# Mutating a nanobody against a Vampirovibrio arsenate reductase family protein

The target, an arsenate reductase family protein from Vampirovibrio: MTLRFYGKKNCVTCQKAKAFLESQNVAFEELPIETQPPTAEILARLVDEANVKASLNSRSAIYKAKNLGQNLPDKSTALQLMLTDPNLIKRPVIMNDQGALYQGFDEASLKAFLRQS

The starting nanobody, our first baseline: QVQLQESGGGLVQPGGSLRLSCAASGSSVRITNAGWYRQAPGKQRELVAAINSHDQHYYADSVKGRFTISRDNAKNTVYLQMNSLKPEDTAVYYCTAILEGKAPLYWGQGTQVTVSS

Predicted structure:
Amino acid sequence: MTLRFYGKKNCVTCQKAKAFLESQNVAFEELPIETQPPTAEILARLVDEANVKASLNSRSAIYKAKNLGQNLPDKSTALQLMLTDPNLIKRPVIMNDQGALYQGFDEASLKAFLRQS
Amino acid sequence: QVQLQESGGGLVQPGGSLRLSCAASGSSVRITNAGWYRQAPGKQRELVAAINSHDQHYYADSVKGRFTISRDNAKNTVYLQMNSLKPEDTAVYYCTAILEGKAPLYWGQGTQVTVSS
């Protein structure tokens, strides 16, 4: 099994997630999220309409410029913004070879995600 | 109250071209982000093109090289140039926009594009 790992070089959460995957002997292909982002179809499956905020990078320039903390977007808005401004996507995004998706990093939840593939 | 109005839809033969226009009314503020969605009968709505405030573009793979999104800031208008049209491009096309200083994504009412011999 080889995961797709959408991340960024200077992302602490990405570094922690990679270190964990390496400790579990899990192979992954790292893709730079800003130049090789998840597709629109992947983002549509990733973003939970009931909790769009969970998929947003609150530290991104676009999040601040659009004041998204006080004006949370709906799913369609978030997807459109993510596709022209990929830094808005909360990192990492991880996809297994069956297309299942995981976002962010928590050791217990990522370990559970690895078992289901 | 901001409203978006699409125009330029219609019936065209395969291989033909259409130019869709989208004008904002009810506001003097500039469009900073725009997108074009389409929905064919029985299919999910999809984003086919988008542009951000820095003129960075997104295009769905199905339209790359054939469609071009642009805007005219002086007219507060967004365009979609559609070349080399195929029957599978047949859909209702919706304009979307985010205005400077505003959070919501505004939606037009849609314009029908039919590509048929």

The target's site is mostly helical. Its Gln80 forms hydrogen bonds with the binder's Tyr37, Thr96 and Ala34 backbone, and its Lys66 with the binder's Thr32 and Asn33. The binder's Tyr58, Ile98, Ala103 and Leu105 rest against the target's Leu83, Leu81, Asn71 and Thr77, respectively. Numbering is sequential along each chain and follows no antibody scheme. All structures and outcomes here come from computation, not experiment.

1. After A50S+Q56H, does the binder hold the target more or less tightly? Far less tightly, the prediction says. Ala50 in CDR2 only grazes the target's Gln80 and Thr84, and Gln56 its Thr84 and Asp85, yet the mutant has no reliable docked position. Such light contacts do not explain so large a loss.

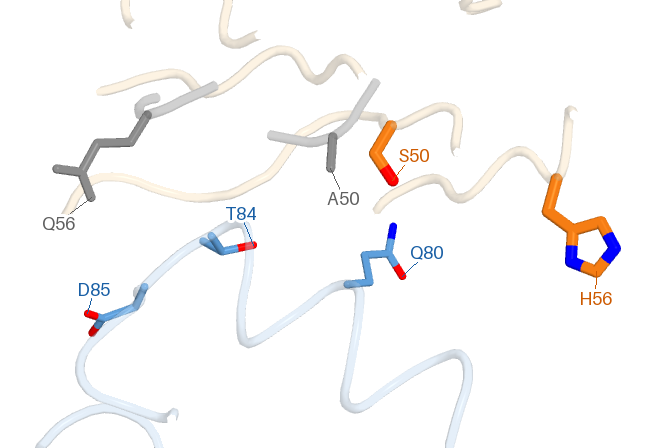
A50S+Q56H beside the target's Gln80, Thr84 and Asp85, with old side chains gray, new ones orange and target residues blue. Each close-up shows one of several predicted models, with close polar atoms joined by dashes; the text counts only contacts that most of the models share.

2. Does A50I+Y58I reduce affinity for the target? Yes, predicted affinity falls sharply, and no convincing complex emerges. A branched isoleucine may crowd the space that Ala50 occupies beside the target's Gln80 and Thr84, but the binder also gives up the ring lying against the target's Leu83.

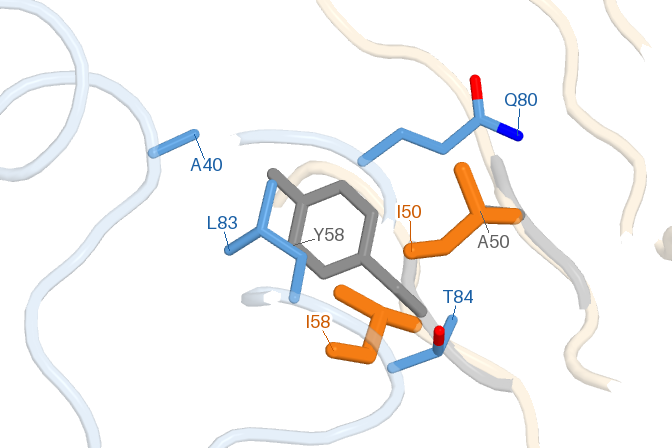
A50I+Y58I laid onto the baseline pose, near the target's Gln80, Leu83 and Thr84.

3. G35A+I51N: good idea or bad idea for binding? Bad idea; modelled binding drops steeply. Gly35 in CDR1 just brushes the target's Gln80, and Ile51 its Thr84, while the mutant's placement is uncertain. Both positions usually help form a nanobody's core, so added bulk or polarity may disturb the fold beneath the interface.

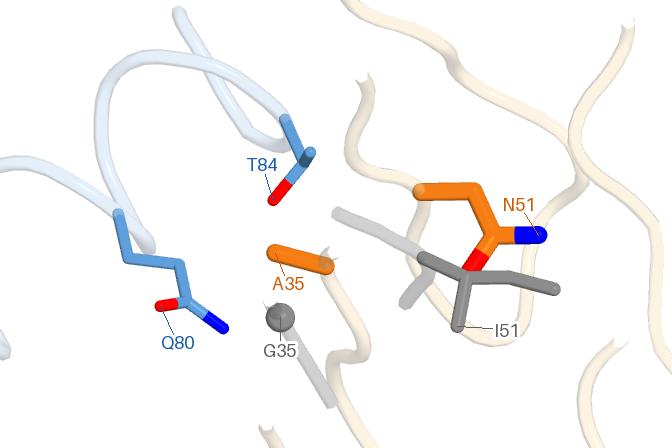
G35A+I51N with the target's Gln80 and Thr84.

4. Could G35E+H57F boost binding? No, it is predicted to weaken binding greatly, leaving no dependable pose. Glutamate puts length and charge where glycine has no side chain at all, plausibly crowding the target's Gln80. The binder's His57 only skims the target's Thr84, though its replacement may matter too.

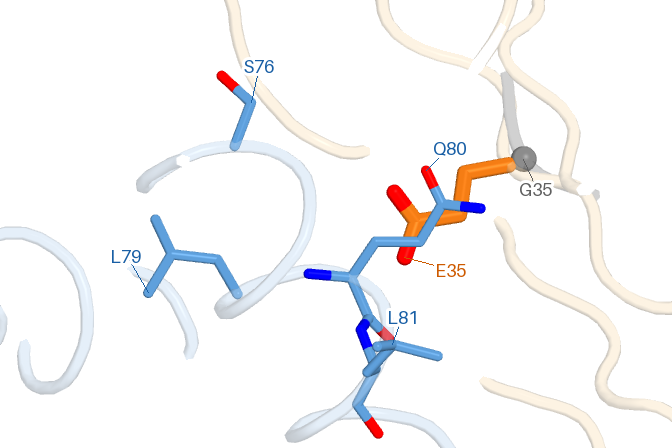
G35E laid onto the baseline pose, near the target's Ser76, Leu79, Gln80 and Leu81.

5. After Y58T+I98L, is binding stronger or weaker? Much weaker, by computation. Tyr58 and Ile98 cover the target's Leu83 and Leu81, and the mutant cannot be placed with confidence. Leucine is about as greasy as isoleucine, so any harm from I98L presumably comes from shape.

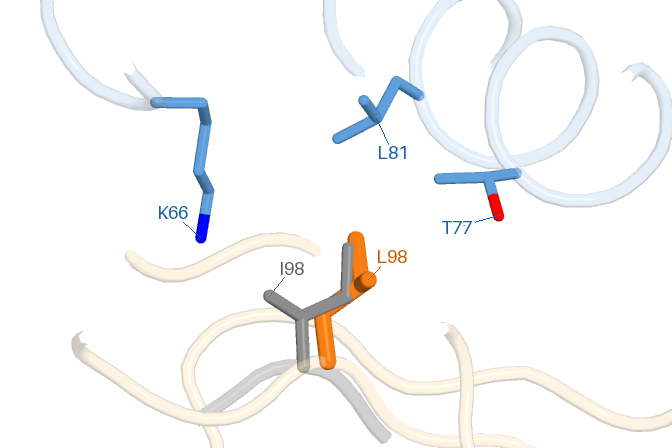
I98L with the target's Lys66, Thr77 and Leu81.

6. Does Y58Q+T96V lower affinity? Yes, the expected loss is large, with no clear binding mode. Valine resembles Thr96 of CDR3 in shape but lacks a hydroxyl to bond with the target's Gln80. That is a plausible cost, although removing the binder's ring from the target's Leu83 clouds the comparison.

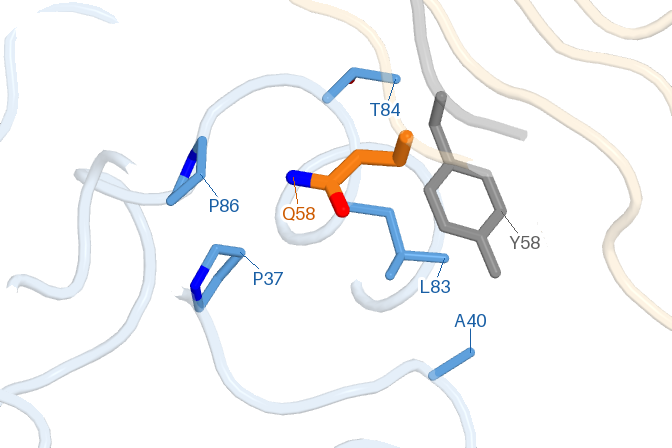
Y58Q among the target's Pro37, Ala40, Leu83, Thr84 and Pro86.

7. Is I98D+L105Q a good idea or a bad one? A bad one; predicted binding plunges, and the pose becomes unreliable. Ile98 and Leu105 lay hydrocarbon against the target's Leu81 and Thr77. Aspartate and glutamine are costly to pull out of water, which probably makes them poor partners for this patch.

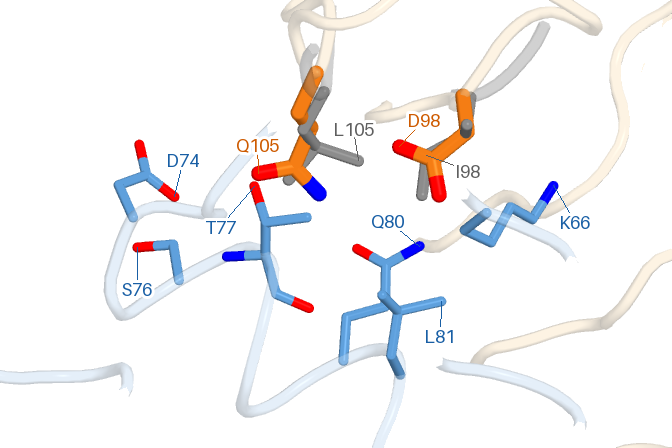
I98D+L105Q laid onto the baseline pose, near the target's Ser76, Thr77 and Leu81.

8. Could A50I+Y58F strengthen the interaction? No, it is modelled as far weaker. Phenylalanine preserves a ring for the target's Leu83, yet no trustworthy complex results. Bulk beside the target's Gln80 is again a suspect, but A50I is not tested alone.

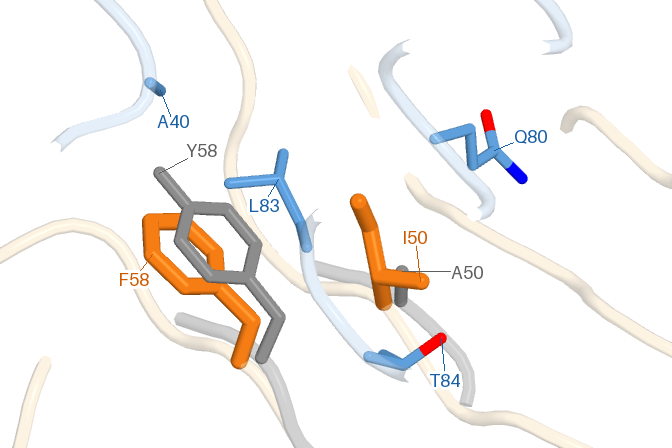
A50I+Y58F with the target's Ala40, Gln80, Leu83 and Thr84.

9. After A34N+A50G, does the binder grip more or less firmly? Less firmly, in the model. Position 34 loses its backbone hydrogen bond to the target's Gln80, and Gly50 no longer reaches that residue, keeping only a faint touch on Thr84. The binder's Leu47 gains contact with the target's Leu83, apparently too little to compensate.

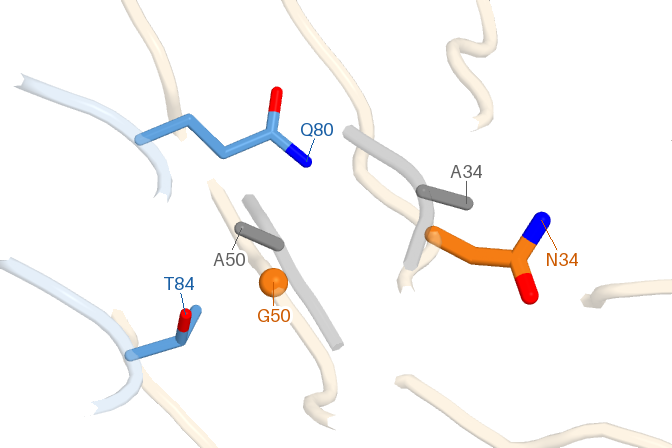
A34N+A50G with the target's Gln80 and Thr84.

10. Does T96Y+A103S reduce affinity? Yes, computed affinity drops a long way, and the docking is uncertain. Tyrosine keeps a hydroxyl but probably holds it too far out to reproduce Thr96's bond to the target's Gln80. Serine meanwhile adds polarity where Ala103 meets the target's Asn71.

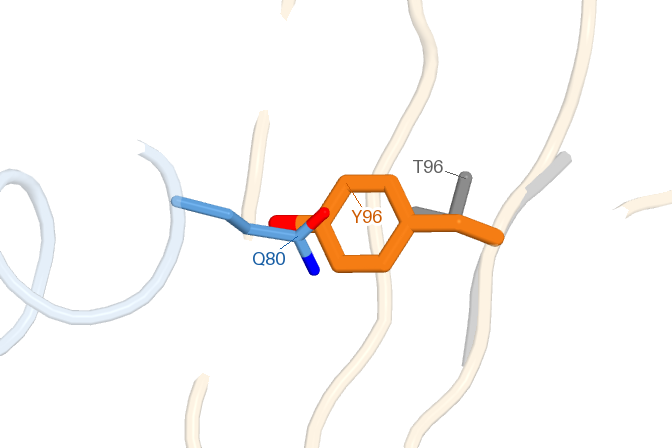
T96Y laid onto the baseline pose, beside the target's Gln80.

11. How about I51V+Y58F, good idea or bad? Bad; binding is predicted to be much weaker, with no settled pose. The binder sheds just one carbon near the target's Thr84 and one hydroxyl from the ring on its Leu83. The contacts offer no clear reason for so large an effect.

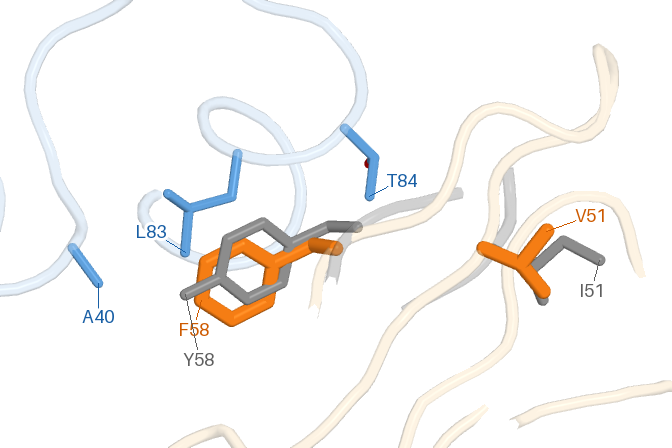
I51V+Y58F with the target's Ala40, Leu83 and Thr84.

12. Could Q56R+K102S boost binding? Yes, it is predicted to, and this mutant becomes the baseline. Where glutamine made only glancing contact, Arg56 bonds to the backbone of the target's Glu34 and lies against its Thr84 and Pro86. Ser102 brushes the target's Lys66, whereas Lys102 had no steady partner. The binder's Asn33 switches its bonding from Lys66 to the target's Gln80 and Thr84, and Ala34 loses its backbone bond. Arginine's reach may help, as may removing a positive charge near Lys66.

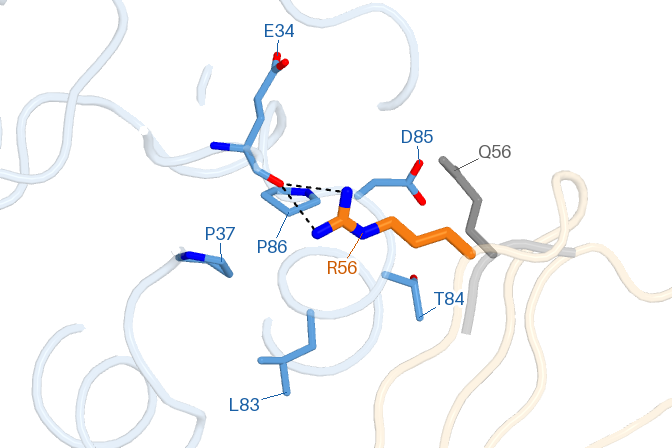
Q56R with the target's Glu34, Thr84, Asp85 and Pro86.

13. After R56I+S102M, is binding tighter or looser? Looser, by prediction. Ile56 loses the bond to the target's Glu34 and the contact with Pro86, and scarcely reaches Thr84. Met102 touches the target's Lys66 as lightly as serine does, so the contacts suggest position 56 as the likelier cause.

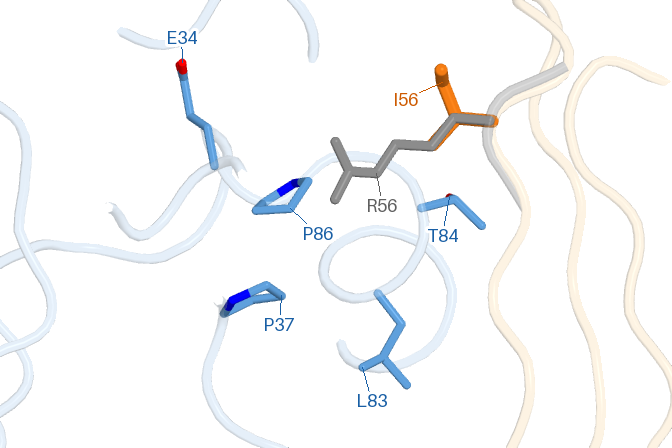
R56I with the target's Glu34, Thr84 and Pro86.

14. Does A34G+I98K cost affinity? Yes, a great deal in the model, which finds no credible pose. Ile98 sits against the target's Leu81 and Lys66, so a lysine there would face both a greasy side chain and a like charge. Glycine may also loosen the binder's backbone near the target's Gln80.

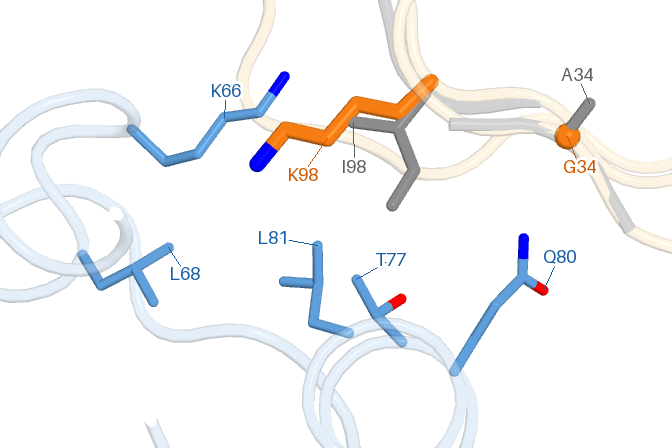
A34G+I98K laid onto the baseline pose, near the target's Lys66, Gln80 and Leu81.

15. G35L+I98R: a good move or a bad one? A bad one; expected binding falls heavily, and the complex is poorly defined. Arginine again brings positive charge toward the target's Lys66 and Leu81, while leucine may not fit where Gly35 skirts the target's Gln80. Either could be responsible.

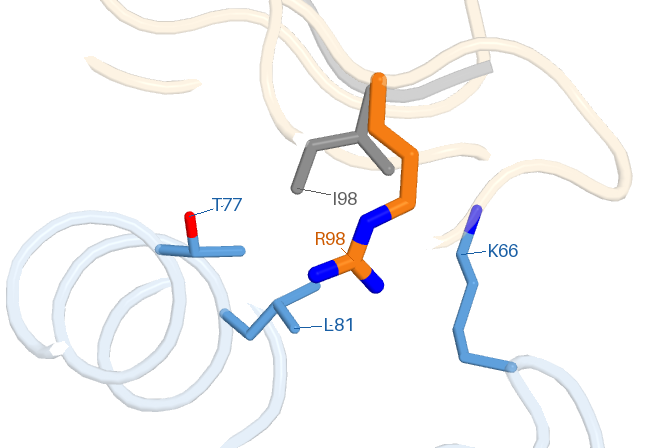
I98R laid onto the baseline pose, near the target's Lys66, Thr77 and Leu81.

16. Could R56P+Y58R improve binding? No, predicted binding is far poorer, without a secure pose. Proline restricts the backbone and cannot replace Arg56's bond to the target's Glu34. The new arginine puts a charge where Tyr58 meets the target's nonpolar Ala40 and Leu83, probably a poor match.

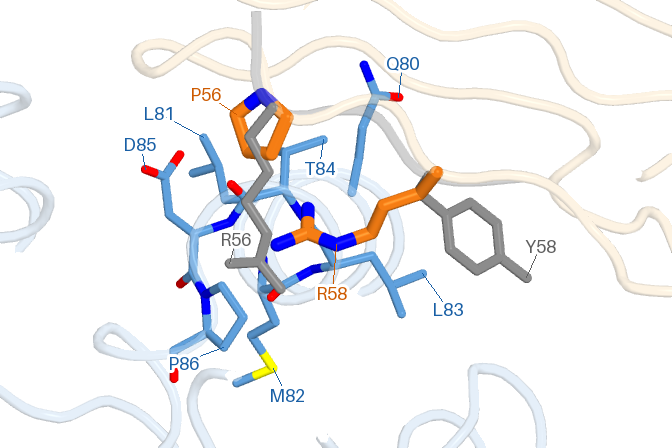
R56P+Y58R laid onto the baseline pose, near the target's Leu83, Thr84, Asp85 and Pro86.

17. After T32W+N33L, does the binder hold on more or less strongly? Much less strongly, as computed, and its position is in doubt. Thr32 bonds to the target's Lys66, and Asn33 to its Gln80 and Thr84. Larger, greasier side chains seem ill suited to replacing this polar network in CDR1.

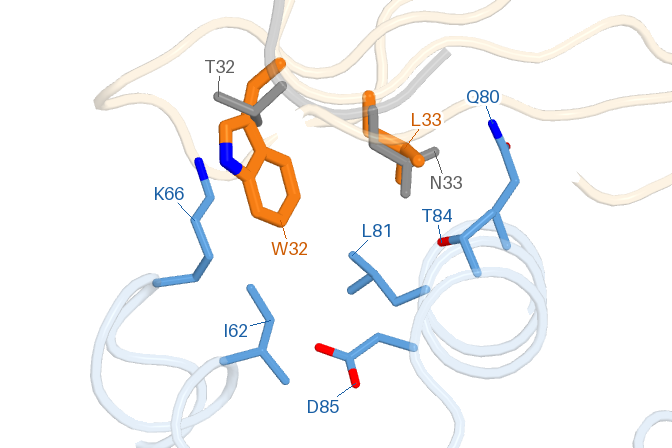
T32W+N33L with the target's Lys66, Gln80 and Thr84.

18. Does S53D+R56K reduce affinity? No, it raises predicted affinity, giving a new baseline. Asp53, like the serine before it, has no steady target contact, and Lys56 only grazes the target's Glu34, Thr84 and Pro86, which arginine engaged more closely. The binder's Ala34 regains its backbone bond to the target's Gln80, but Asn33 loses its bonds and Leu105 its packing on the target's Ser76. These contacts do not explain the gain.

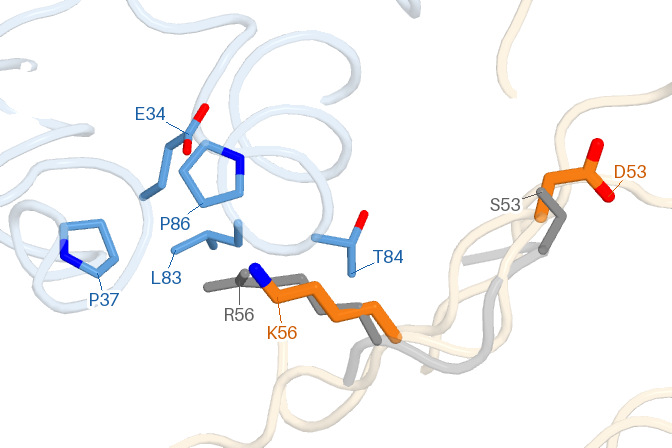
S53D+R56K with the target's Glu34, Thr84 and Pro86.

19. Y58G+A103V: good idea or bad idea? Good idea; modelled affinity rises, and the mutant becomes the baseline. Val103 extends alanine's contact with the target's Asn71 to Leu68 and Pro73, while Gly58 hardly touches the target's Leu83. The binder's Asn33 regains its bonds to the target's Gln80 and Thr84, and Tyr37 settles against Ser76. Bonds from the binder's Ala34 and Tyr37 to Gln80, and from Asn52 to the Thr84 backbone, disappear. Valine's wider nonpolar contact may outweigh these losses, and in this setting Tyr58 is dispensable.

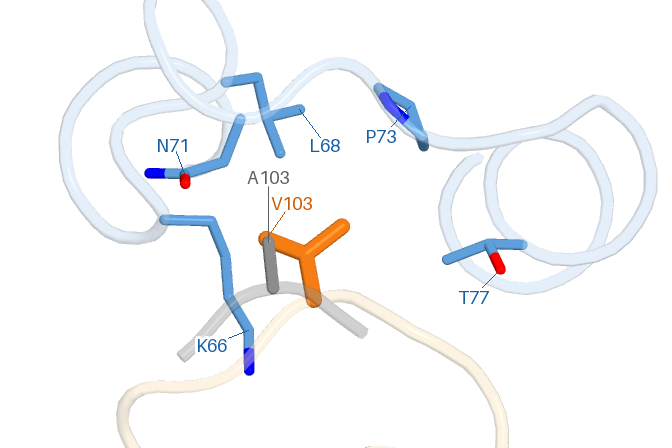
A103V with the target's Leu68, Asn71 and Pro73.

The best design overall carries S53D+Q56K+Y58G+K102S+A103V and is predicted to bind far better than the start, in a confidently modelled pose.

Its sequence: QVQLQESGGGLVQPGGSLRLSCAASGSSVRITNAGWYRQAPGKQRELVAAINDHDKHGYADSVKGRFTISRDNAKNTVYLQMNSLKPEDTAVYYCTAILEGSVPLYWGQGTQVTVSS

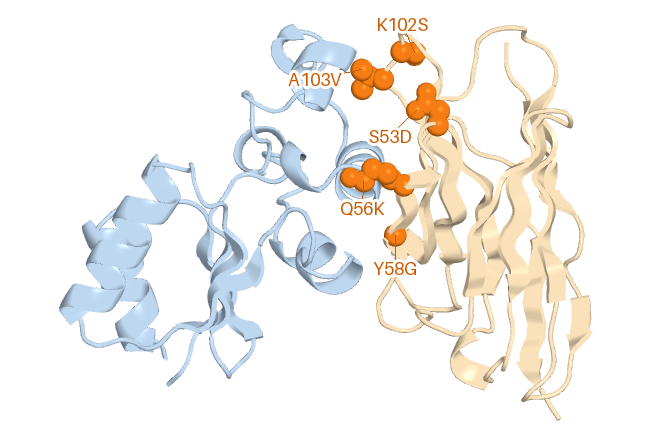
The final complex, with the target pale blue, the binder pale orange and side chains that differ from the start as orange spheres.

So what does this target want? At its Gln80 and Thr84, the predictions favor compact hydrogen-bonding partners, the binder's Asn33 and Thr96, with small Gly35 and Ala50 nearby. The target's Lys66 is met by the binder's Thr32 and the backbone of Leu99 and Ser102, and its Glu41 by the framework's Asp61 and Ser62.

Around those bonds, the predictions favor aliphatic packing: binder Leu47 on target Leu79, Gln80 and Leu83, binder Ile98 and Leu105 along target Ser76, Thr77 and Leu81, and binder Val103 on target Leu68, Asn71 and Pro73. Binder position 56 fares best with lysine or arginine, perhaps because the target's Glu34 is close, and position 58 need not carry a ring.

They disfavor mutants with charge at binder position 98, added bulk at 35 or 50, large greasy residues at 32 and 33, or a replacement for threonine at 96. Every mutation here arrives with a partner, so each single-position preference remains an inference.